Our target was a YbaB/EbfC DNA-binding family protein from Actinoplanes: MRFDVDDPMRSFQARVEESAQRTLRFSAALEAIEATGRAPGGEVSVRVNSAGGLADLRFHPEADRLSLDELARLVVETTHRAQGRLAEHVGELVASVYGSDSGTAALINEAYAKRYPKPAVDEENRR

Our starting binder was an antibody Fv: VH: QVQLVQSGAEVKKPGASVKVSCKASGYSIAGGAIHWVRQAPGQGLEWMGYIVPVVSPTKYNEKFKGKATMTSDTSASTAYMELSSLRSDDTAVYYCARAEFILRPAEYWGQGTTVTVSS VL: DIVMTQSPSTLSASVGDRVTITCKASQSVEYDLAWYQQKPGKAPKLLISDADRLQSGVPSRFSGSGSGTEFTLTISSLQPDDFATYFCQQYLKTPYTFGQGTKLEIK

Numbering ran sequentially along each chain, with no antibody scheme. Every structure and binding effect here was computed, and none was measured.

The site had two kinds of surface. The heavy chain lay mostly against helices, with CDR-H2 on target R25, A29, S96 and V97, and CDR-H3 on target A32, H89 and the loop residue E34. The light chain faced a charged patch that included target R38, R47, D56 and R58 in strands and R85 in a helix. Each candidate added a mutation to the best design so far, the working design, and was compared with it.

## Light-chain Y31M

Light-chain Y31M was predicted to impair binding. The tyrosine, in CDR-L1, had rested against target R38, while the methionine could not be placed reliably. A flat ring may suit the arginine better than a flexible chain does. The tyrosine stayed.

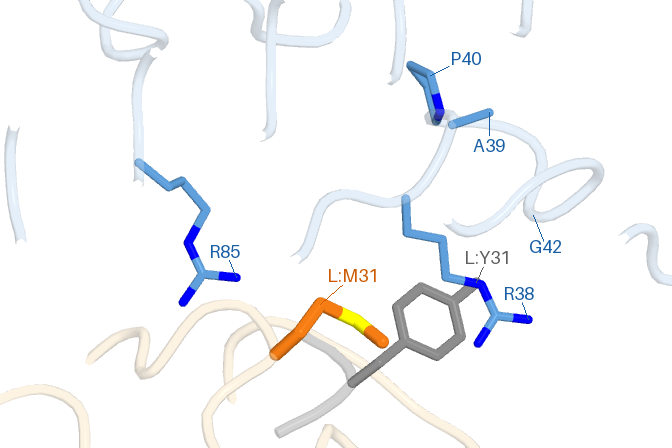
Light-chain Y31M near target R38 and R85, with the old side chain gray, the new one orange and target residues blue. The close-ups each come from a single predicted structure, whose polar contacts are dashed; the text goes by what most predictions agree on, which may be fewer bonds.

## Heavy-chain F101H

In CDR-H3, heavy-chain F101H was expected to hurt binding, and it was dropped. Phenylalanine had packed against target A32 and E34. Histidine offered a smaller, more polar ring, but its position was too uncertain for contacts to explain the loss.

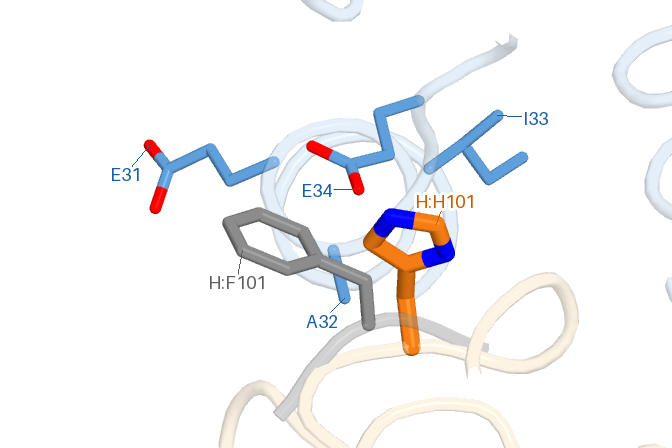
Heavy-chain F101H, laid onto the earlier design's pose, beside target E31, A32, I33 and E34.

## Light-chain D32N

The candidate with light-chain D32N was predicted to impair binding. This CDR-L1 aspartate had formed a salt bridge with target R85. The asparagine had no dependable placement, but since it keeps roughly the shape and removes the charge, losing that attraction was the likely cause. The aspartate was retained.

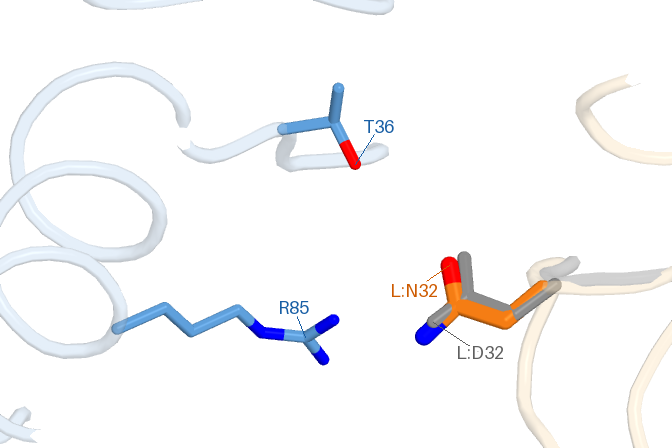
Light-chain D32N with target T36 and R85.

## Heavy-chain F101K

Heavy-chain F101K was predicted to improve binding greatly. Like phenylalanine, lysine lay against target A32 and E34, and it added a hydrogen bond to the backbone of target E31. Its long, flexible chain probably preserved the packing while delivering a polar tip to the backbone. This candidate became the working design.

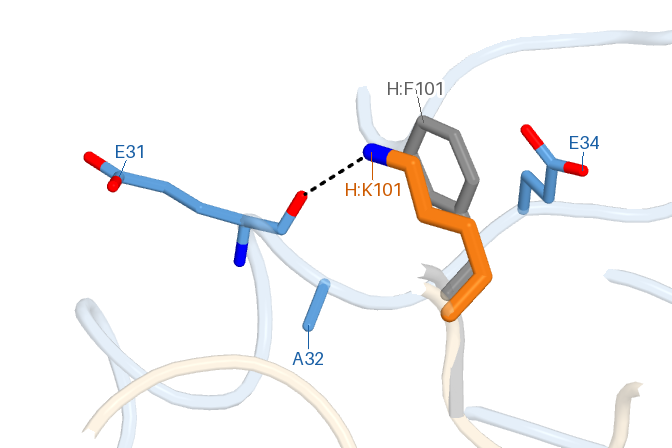
Heavy-chain F101K with target E31, A32 and E34.

## Light-chain R53G

Over in CDR-L2, light-chain R53G left predicted binding about the same. The arginine had made a salt bridge with target D56 and leaned on target R58, close to its like charge. Glycine made no lasting contact, and a bridge from light-chain D52 to target R58 also disappeared. Relief from repulsion may have offset the lost attractions. The mutation was not kept.

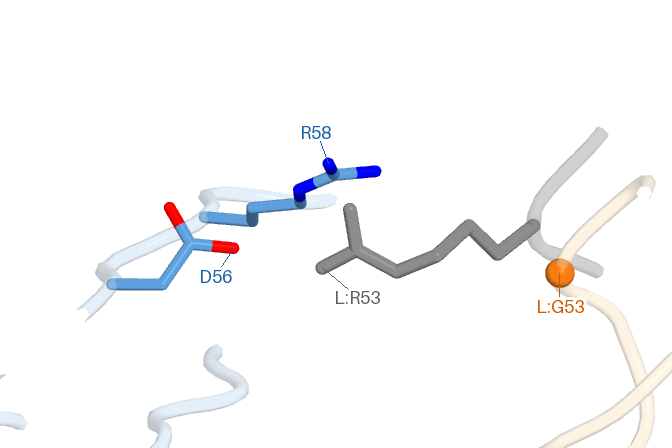
Light-chain R53G with target D56 and R58.

## Heavy-chain P57V

Heavy-chain P57V, in CDR-H2, was expected to help binding. Both proline and valine sat against target S96, so the local contact did not explain the gain. Farther away, heavy-chain R104 gained packing against target E34. Removing proline's backbone constraint may have let the binder settle differently. The mutation joined heavy-chain F101K in the working design.

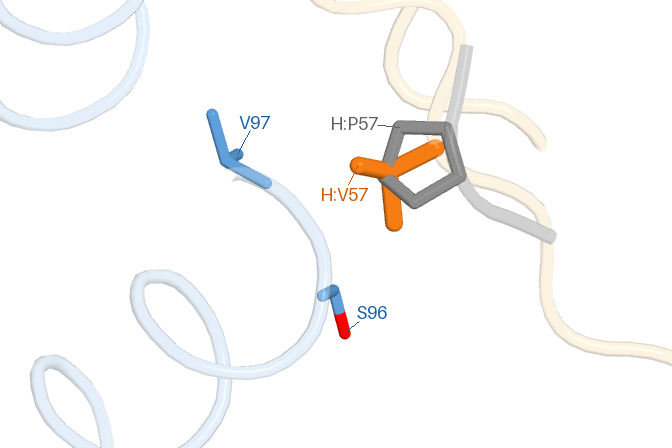
Heavy-chain P57V with target S96 and V97.

## Heavy-chain A99G

With heavy-chain A99G, expected binding hardly moved. Neither alanine nor glycine at this CDR-H3 position touched the target consistently, so the missing methyl group presumably mattered little to the interface. The working design kept its alanine.

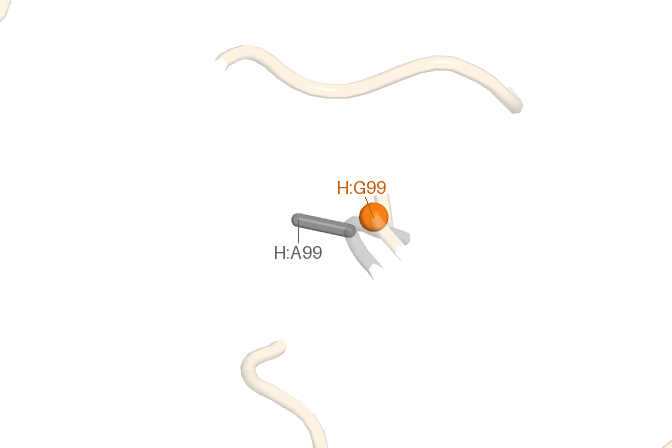
Heavy-chain A99G, with no target residue close enough to be drawn.

## Heavy-chain L103I

Heavy-chain L103I was predicted to be neutral for binding. Leucine in CDR-H3 had packed against target H89, and isoleucine did likewise. Moving the branch of a hydrophobic side chain apparently offered this helix nothing new, and the candidate was set aside.

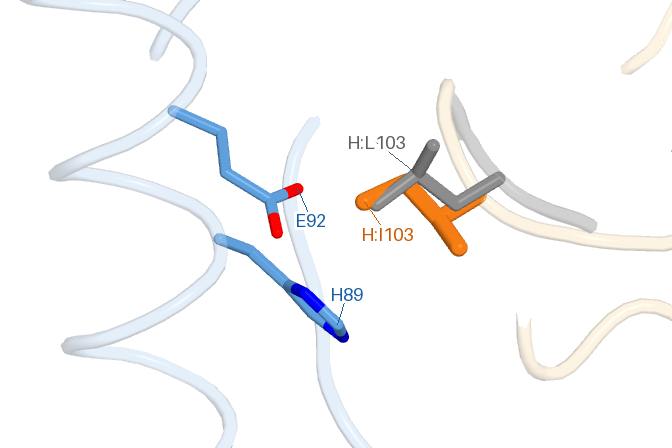
Heavy-chain L103I with target H89 and E92.

## Light-chain E30D

Light-chain E30D was expected to hurt binding. The CDR-L1 glutamate had only grazed target R85, and aspartate, with the same charge on a shorter chain, held no steady contact. Heavy-chain R104 also lost its packing against target E34. These small changes gave no firm explanation, and the glutamate stayed.

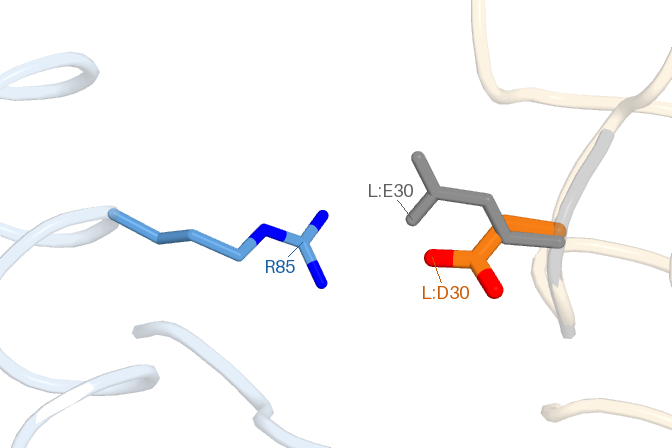
Light-chain E30D with target R85.

## Light-chain L92F

In CDR-L3, light-chain L92F made little difference to predicted binding and was not adopted. Leucine had brushed target R85, and the larger phenylalanine found no regular partner. The contact between heavy-chain R104 and target E34 vanished here too, which suggested that losing it was not costly in itself.

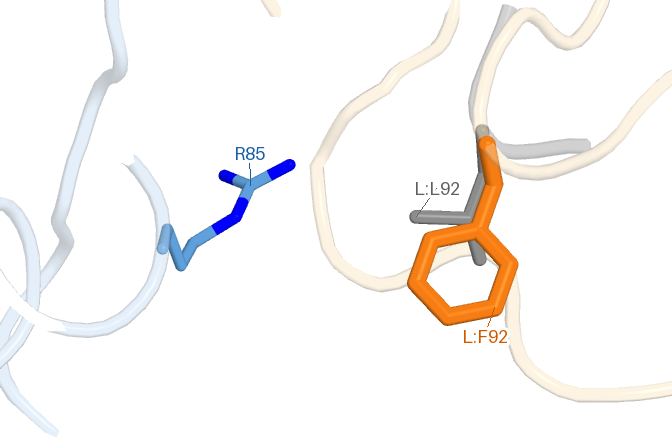
Light-chain L92F with target R85.

## Heavy-chain L103Y

Heavy-chain L103Y was predicted to improve binding. Where leucine had met only target H89, tyrosine packed against target I33, H89 and E92 and hydrogen-bonded to the H89 backbone. A broad ring with a hydroxyl probably suited this spot because it could span loop and helix while adding a polar anchor. Heavy-chain R104 again came away from target E34. The working design now carried heavy-chain P57V+F101K+L103Y.

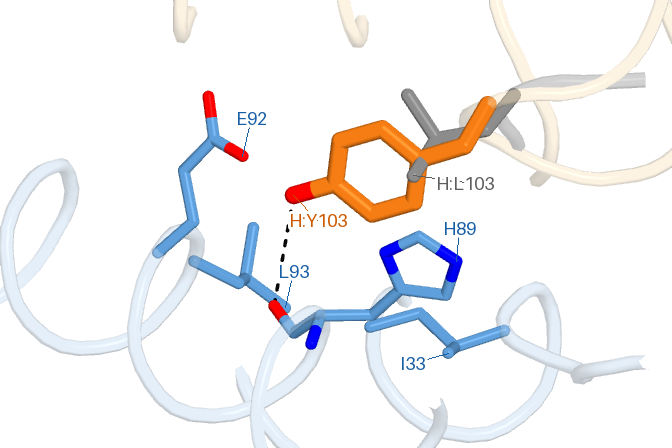
Heavy-chain L103Y with target I33, H89, E92 and L93.

## Heavy-chain V55F

Back in CDR-H2, heavy-chain V55F was predicted to impair binding severely. Valine had nestled against target R25, A29 and V97. Phenylalanine kept those partners and reached target F26 and L93 as well, but heavy-chain V54 lost target A28, and heavy-chain Y103 lost target I33. The bulky ring may have wedged against the helices and unseated other parts of the binder, so that its extra contacts came at their expense. Valine remained.

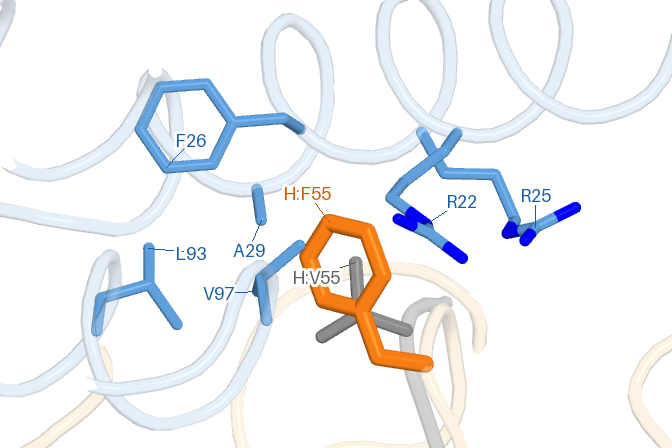
Heavy-chain V55F with target R25, F26, A29, L93 and V97.

## Light-chain E30D on the updated design

Tried again with heavy-chain Y103 in place, light-chain E30D left expected binding essentially unchanged. The glutamate now skimmed target R126, aspartate had no stable contact, and heavy-chain I102 gained packing against target A29. The same mutation had been expected to hurt earlier, so its effect seemed to depend on the surrounding design. It was not carried forward.

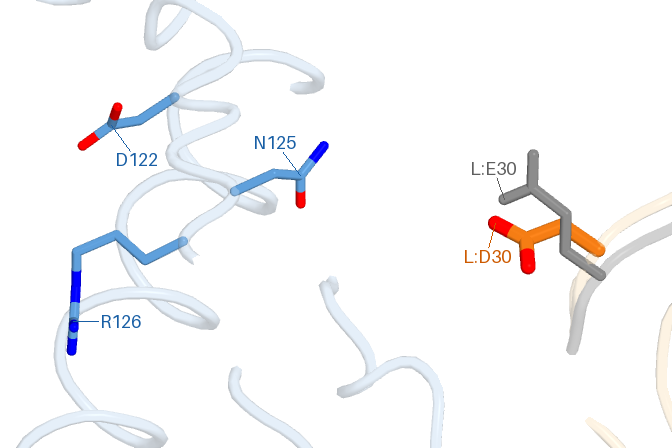
Light-chain E30D with target D122, N125 and R126.

## Light-chain R53I

Light-chain R53I was expected neither to help nor to hurt binding. In this working design, the arginine paired with target D56 but sat near the positive charge of target R47. Isoleucine gave up both interactions and rested against target R58. The trade appeared even, and arginine stayed.

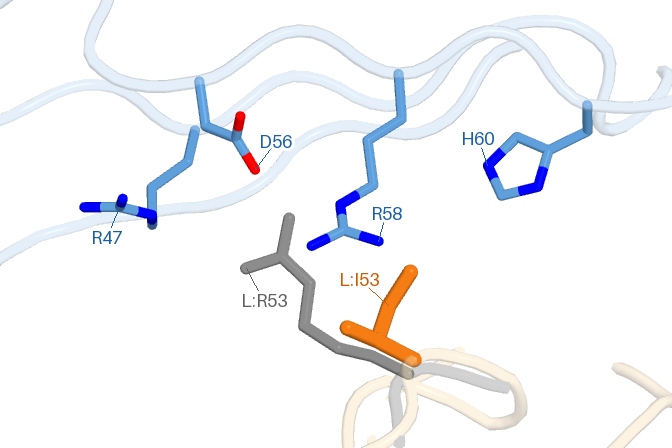
Light-chain R53I with target R47, D56, R58 and H60.

## Light-chain R53K

Predicted binding held level with light-chain R53K. Lysine remained near the like charge of target R47, lost the bridge to target D56 and packed against target R58. Together with glycine and isoleucine, it suggested that this position contributed little overall, despite its salt bridge. The working design stood.

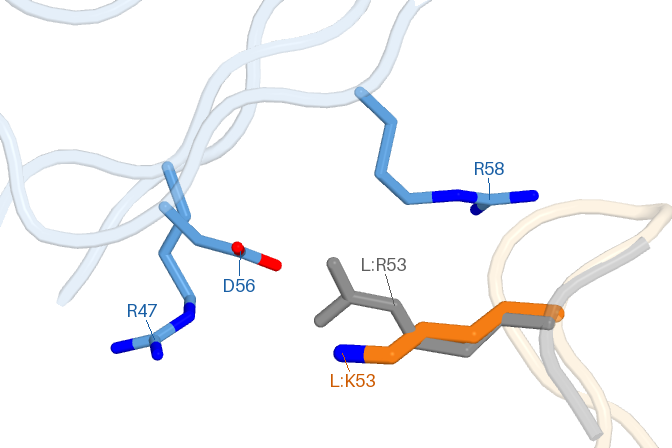
Light-chain R53K with target R47, D56 and R58.

## Light-chain Y31F

Light-chain Y31F had no clear effect on predicted binding and was not kept. Tyrosine had lain against target R38, and phenylalanine covered target T36, G37 and R38. Set beside the methionine candidate, this suggested that the aromatic ring mattered and its hydroxyl was dispensable.

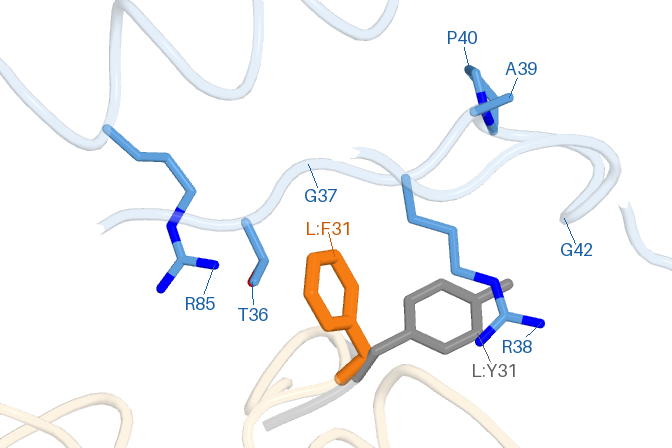
Light-chain Y31F with target T36, G37, R38 and nearby residues.

## Heavy-chain K101Q

Heavy-chain K101Q was expected to leave binding much as it was. Glutamine preserved the packing against target A32 and E34, and its hydrogen bond went to the backbone of target I33 instead of E31. Heavy-chain I102 also picked up target A29, and heavy-chain R104 regained target E34. A flexible hydrogen-bond donor thus seemed sufficient, even without a positive charge. Lysine was retained.

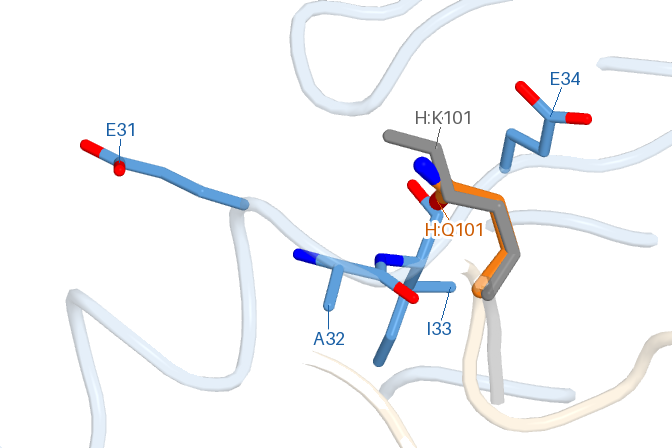
Heavy-chain K101Q with target E31, A32, I33 and E34.

## The final design

The best design overall carried heavy-chain P57V+F101K+L103Y with the light chain unchanged, a combination predicted to improve binding greatly over the start.

Its sequence was: VH: QVQLVQSGAEVKKPGASVKVSCKASGYSIAGGAIHWVRQAPGQGLEWMGYIVPVVSVTKYNEKFKGKATMTSDTSASTAYMELSSLRSDDTAVYYCARAEKIYRPAEYWGQGTTVTVSS VL: DIVMTQSPSTLSASVGDRVTITCKASQSVEYDLAWYQQKPGKAPKLLISDADRLQSGVPSRFSGSGSGTEFTLTISSLQPDDFATYFCQQYLKTPYTFGQGTKLEIK

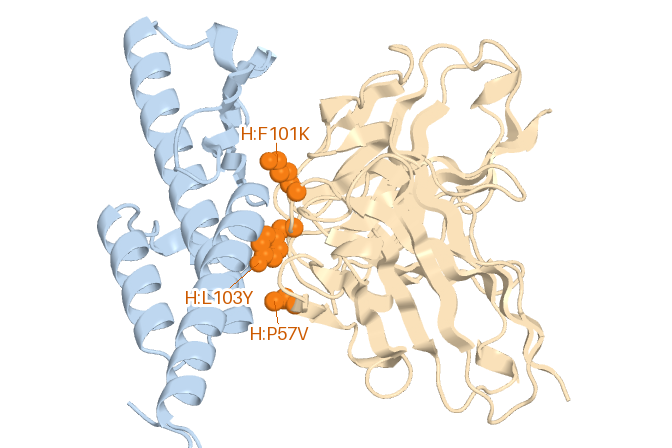
The whole final complex, with the target pale blue, the binder pale orange and the side chains that differ from the start as orange spheres.

So what did this target want from a binder? In CDR-H3, the predictions favored side chains that both packed and hydrogen-bonded to the target backbone. That meant a long, flexible donor, lysine or glutamine, at heavy-chain 101, and tyrosine at heavy-chain 103. Between them, heavy-chain I102 made a backbone-to-backbone hydrogen bond with target A32, though it was never varied. Against the helices, the predictions favored compact valines at heavy-chain 55 and 57.

On the charged patch, they favored an aromatic ring at light-chain 31 against target R38 and a negative charge at light-chain 32 opposite target R85. Light-chain D52 also formed a salt bridge with target R38 but went untested, while light-chain 53 tolerated very different residues.

The changes to avoid, by these predictions, were histidine at heavy-chain 101, losing the ring at light-chain 31 or the charge at light-chain 32, and above all a bulky ring at heavy-chain 55. Shortening light-chain E30 was at best neutral.